Interviewer: The target is a cathepsin propeptide inhibitor domain-containing protein from Dryophthorinae: MSNLLSVDEEWANFKTKFNKSYESEEESQKRYEIFKENYHKVLEHNKKYEAGEVTSSLAINQFSDQSSDEFSSQACGLKCGLKATGLKSTAPQ

The starting nanobody, numbered sequentially, is: QVQLVESGGGVVQPGRSLRLSCAASGSISSIHLMGWYRQAPGKQRELVASIRTETGYTNYADSVKGRFTISRDNSKNTMYLQMNSLKPEDTAVYYCYARVQLGDIGPFERVKDYWGQGTQVTVSS

A model of the two together, with the target as the first chain:
């Protein structure tokens, strides 16, 4: 079985767990592709965790259907108060 | 920073019951998921039951549904696994498990898993 089947199950669980509802099939497909990329990053990071290379693991959260750029714009408004148009978002870490 | 201590294991005859307890201490306010895993000789460790600390939502392995019940104390420091109608197939070391939320990093949640030392459950006639 390929990782795509595992990703599809995780996607369904993610939508149910975080009550996701998208306005169109086009948006749903866009969010799925972003989610898939993020989930693969989780898998790669967690290999490093199991190998002892990092001290914590990662999991999917409510923002996992967002790109890093998209999240940084929204999170900056929520977290740090950095709001100037034209500034680059801070790294999430 | 989280310590988990299991108790309640033992040897019982098929059809009998046992109640496992898991006492959590340390930085327990960040625990968002607790549960029980088990490992029989020569097998991989498998999830038995889990409970979400904020919602109380529970999840069970198919092999134990209707026989095992996971619950938490009002104090939220102790989790229980009530094991009814025990079968020889339930023989395993049972591990208490907790997942601590360390905080979000963008579209990811950082987590750390903690495990107890395990308690032996043996079901034999």

Designer: All structures and binding effects here are computed predictions, not laboratory measurements.

Interviewer: Take G106->S with F108->L in the binder's CDR3. Both original backbones hydrogen-bond to target N61, and F108 contacts N38, K41, V42 and L58. Does predicted binding rise, fall or hold?

Designer: It holds, so the parent stays. S106 keeps its bond, while L108 loses V42 and N61. Binder P107 trades N38 for target F63 and Q66, perhaps compensating.

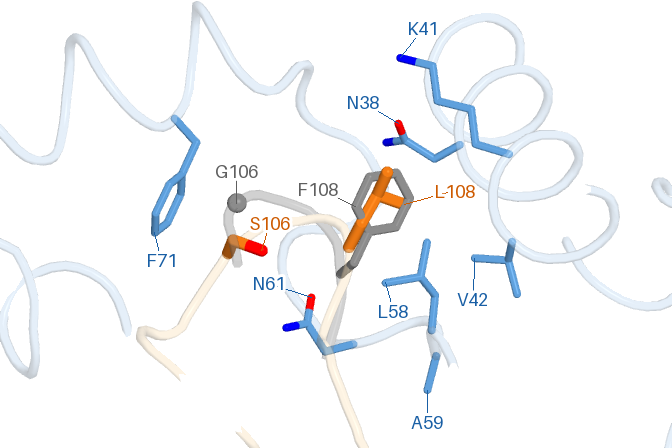
G106->S and F108->L near target N61 and L58, with old side chains gray, new ones orange and target residues blue. Dashes in these pictures mark polar contacts in a single prediction; the description keeps to bonds found in a majority of the models.

Interviewer: What's G106->E alone likely to do to binding?

Designer: Likely diminish it. The mutant has no reliable placement. A long, charged side chain may not fit where glycine approaches target N61.

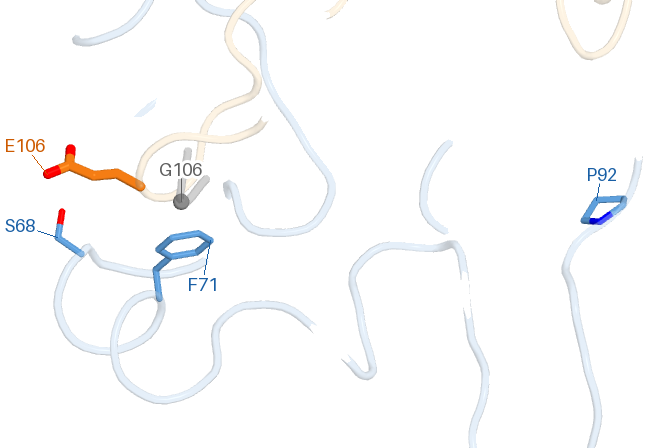
G106->E with target S68, F71 and P92.

Interviewer: R52->L replaces a CDR2 arginine near the target's like-charged K17. Paired with F108->L, does it gain or lose affinity?

Designer: It loses predicted affinity, and its placement is uncertain. L108 is tolerated alongside S106, so suspicion falls on R52->L, though neither edit is isolated.

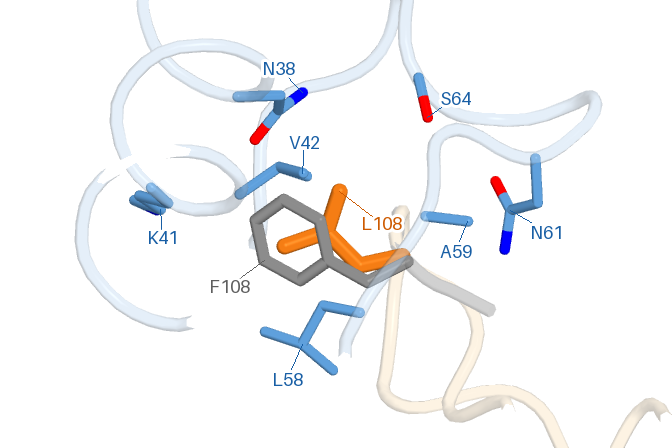
F108->L with target N38, V42 and L58.

Interviewer: F108->H changes the ring lying against target V42 and L58. Does this mutant lose affinity?

Designer: Yes, it is predicted to, with no dependable pose. Histidine is smaller and more polar, probably a poor match for those greasy side chains.

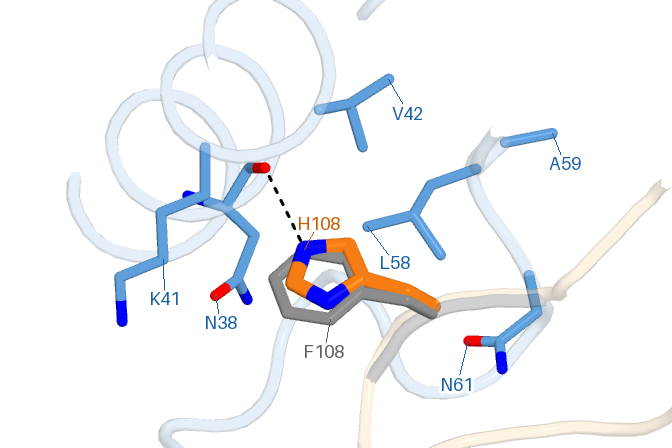
F108->H with target K41, V42 and L58.

Interviewer: In CDR3, Q101 has no steady contact and R110 rests against target L58. Do Q101->Y and R110->E raise, lower or preserve binding?

Designer: They raise predicted binding, making this the parent. E110 keeps L58 and adds a hydrogen bond to target S56. Y101 makes no lasting contact, so E110 is the likelier contributor, though untested alone.

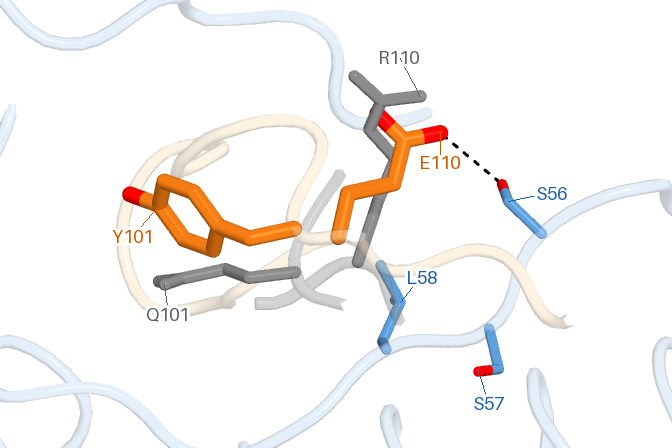
Q101->Y and R110->E with target S56, S57 and L58.

Interviewer: Binder P107 touches target N38, and its backbone bonds to S64. What are P107->L and F108->I likely to do?

Designer: Likely diminish binding sharply, leaving no credible pose. Losing proline's constraint and the neighboring aromatic ring together may disrupt the loop's fit.

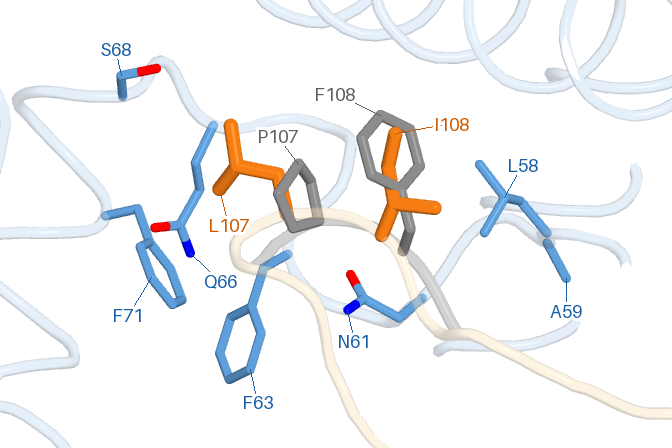
P107->L and F108->I with target L58, N61 and F63.

Interviewer: Binder D104 hydrogen-bonds to target N61. Does D104->F with P107->L gain or lose affinity?

Designer: It loses a great deal of predicted affinity, and the placement is unreliable. Phenylalanine cannot make aspartate's side-chain bond, but P107->L, shared with the previous mutant, could also be responsible.

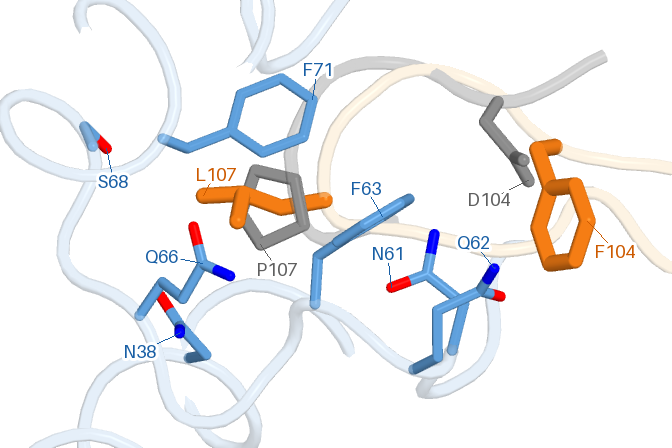
D104->F and P107->L with target N38, N61 and F63.

Interviewer: Binder V111 touches target S57 and pairs with it backbone to backbone. Does V111->Y lose affinity?

Designer: No, predicted affinity rises greatly, and this becomes the parent. The pose shifts: Y111 keeps the backbone bond and lies against target A59, while binder E109 gains contact with N61. The ring probably covers this strand's small side chains better than valine.

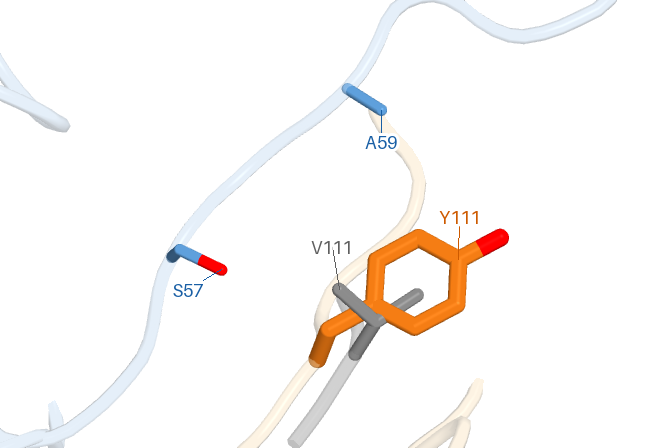
V111->Y with target S57 and A59.

Interviewer: CDR2's S50 has no steady contact, while G106 bonds to target N61. Do S50->E and G106->A raise, lower or preserve binding?

Designer: They lower it in the prediction. E50 still has no steady partner. In a shifted pose, A106 loses N61 and only grazes target S68, F71 and T85, and binder P107 leaves N38. The loop may be displaced, by either edit.

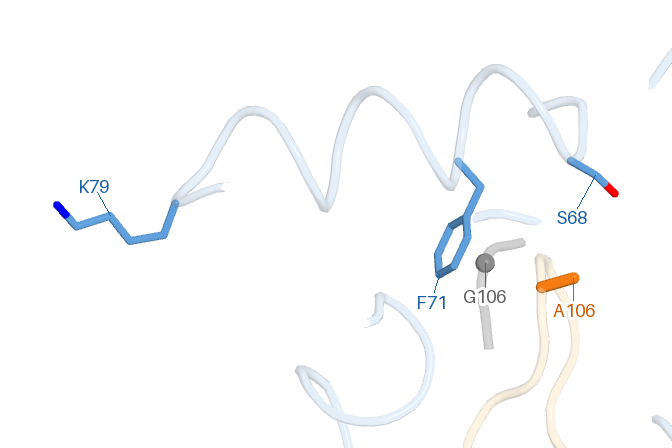
G106->A with target S68, F71 and K79.

Interviewer: What are S50->Y and G106->T, at those same positions, likely to do?

Designer: Likely diminish binding. Y50 finds no steady contact, and T106 settles against target F63 and F71 as the pose moves. The N61 bond and P107's N38 contact disappear again, and the new packing apparently cannot compensate.

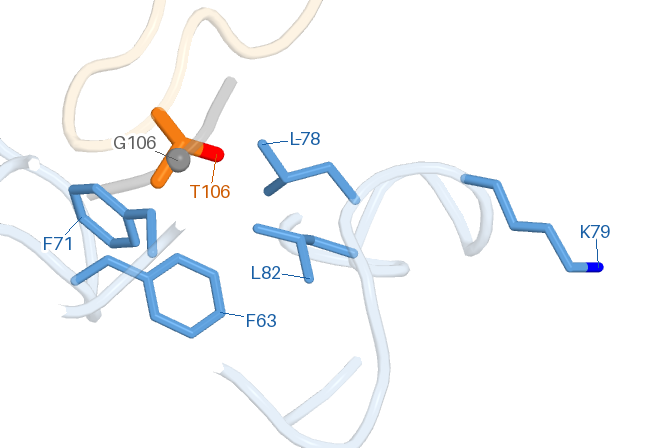
G106->T with target F63 and F71.

Interviewer: Y111->F removes the hydroxyl from the ring over target A59. Is affinity gained or lost?

Designer: Neither; predicted affinity is about the same, and tyrosine stays. Despite a shifted pose, F111 keeps both S57 and A59, suggesting the ring matters more than the hydroxyl.

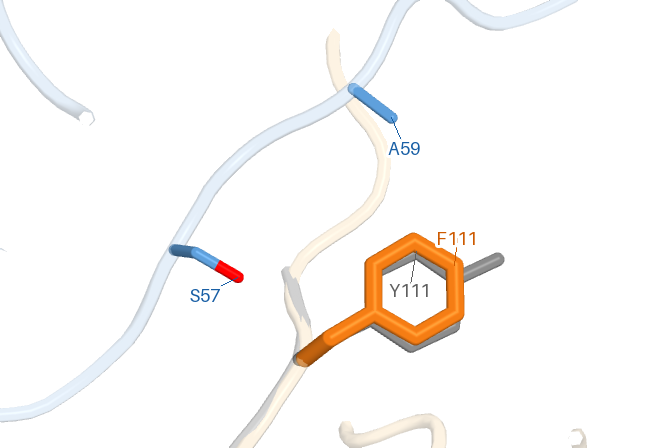
Y111->F with target S57 and A59.

Interviewer: Binder P107 now touches target N38 and F63, while E109 touches A59 and N61. Does P107->G with E109->A lose affinity?

Designer: No, predicted affinity is roughly preserved, and the parent stays. The pose shifts and that packing goes, but the backbone bonds from 107 to S64 and 109 to A59 survive. They may matter more than these side chains.

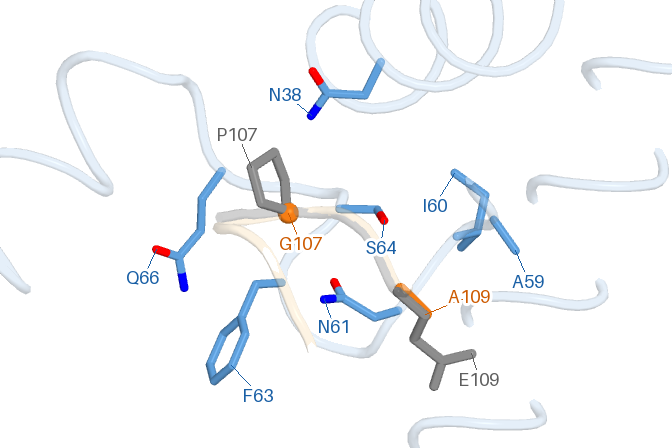
P107->G and E109->A with target A59, F63 and S64.

Interviewer: The parent's D104 now only brushes target N61 and K79. Does D104->N with E109->A raise, lower or preserve binding?

Designer: It preserves predicted binding, so neither edit is kept. In a shifted pose, N104 touches and hydrogen-bonds to N61, and A109 retains its backbone bond. Neither negative charge seems essential.

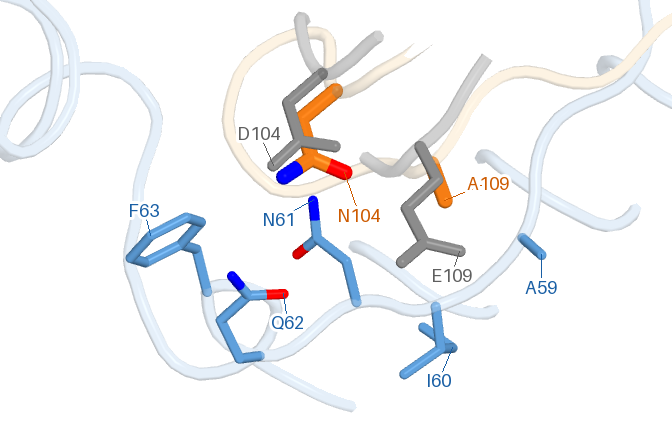
D104->N and E109->A with target A59 and N61.

Interviewer: CDR1's H32 has no steady contact, and E109 sits against target A59 and N61. What are H32->D and E109->Y likely to do?

Designer: Likely enhance binding, and both join the parent. The pose shifts, and Y109 keeps the A59 backbone bond while contacting target F18, I60, N61 and P92. Binder Y101 reaches P92, F108 reaches A59, and P107 pairs with N61's backbone. Tyrosine plausibly suits this largely nonpolar patch, though D32, without steady contacts, could help indirectly.

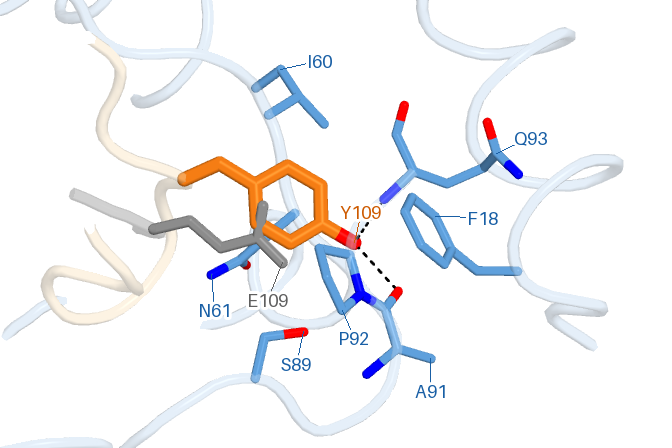
E109->Y with target F18, I60, N61 and P92.

Interviewer: Binder F108 now contacts target N38, K41, V42, L58 and A59. Does F108->D gain or lose affinity?

Designer: It loses heavily in the prediction, with no trustworthy pose. Despite nearby K41, burying a charge against V42 and L58 is probably costly.

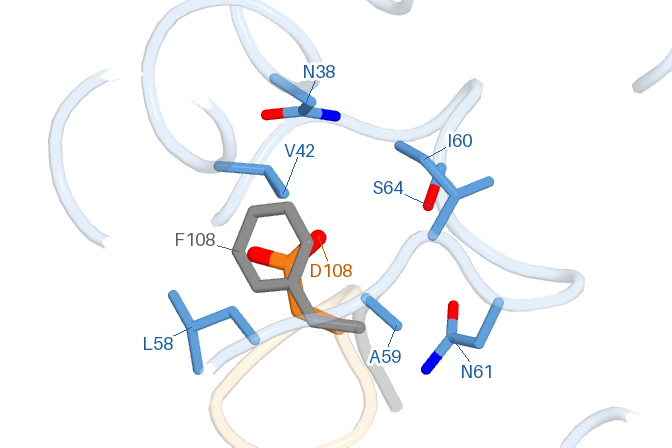
F108->D with target V42, L58 and A59.

Interviewer: F108->I puts a branched hydrophobic side chain among those same residues. Does it lose affinity?

Designer: Yes, a large loss is predicted, again without a reliable placement. Since leucine is tolerated in one earlier pairing, shape probably matters: isoleucine branches closer to the backbone.

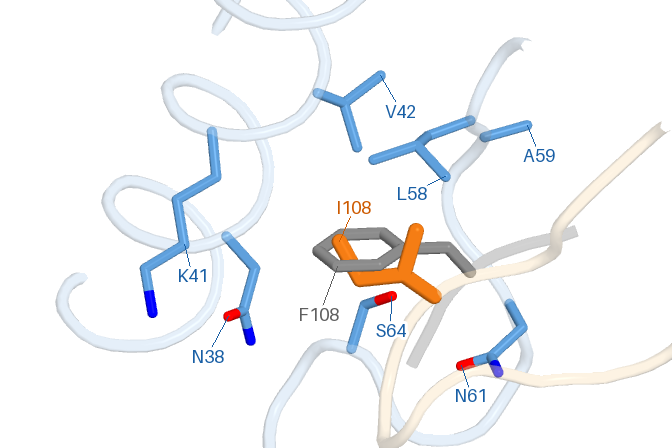
F108->I with target N38, V42 and L58.

Interviewer: Which design is best overall?

Designer: The one carrying H32->D, Q101->Y, E109->Y, R110->E and V111->Y: QVQLVESGGGVVQPGRSLRLSCAASGSISSIDLMGWYRQAPGKQRELVASIRTETGYTNYADSVKGRFTISRDNSKNTMYLQMNSLKPEDTAVYYCYARVYLGDIGPFYEYKDYWGQGTQVTVSS

Its predicted binding is far better than the start's, with moderate confidence in the interface.

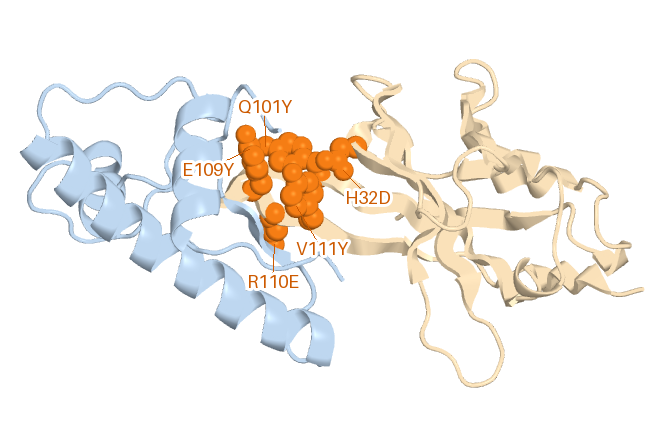
The whole final complex, target pale blue and binder pale orange, with changed side chains as orange spheres.

Interviewer: What does this target want from a binder?

Designer: The predictions favor a CDR3 whose backbone bonds to target S57, A59, N61 and S64. On the binder, they favor phenylalanine at 108 against target V42 and L58, tyrosine at 109 against F18 and I60, glutamate at 110 for S56, and an aromatic ring at 111 over A59. Position 104 suits aspartate or asparagine, 106 glycine or possibly serine, and 107 proline or possibly glycine.

They disfavor histidine, aspartate or isoleucine at 108 and glutamate at 106. Leucine at 52 or 107, phenylalanine at 104, alanine or threonine at 106, and larger residues at 50 also look risky, though each appears only in paired edits.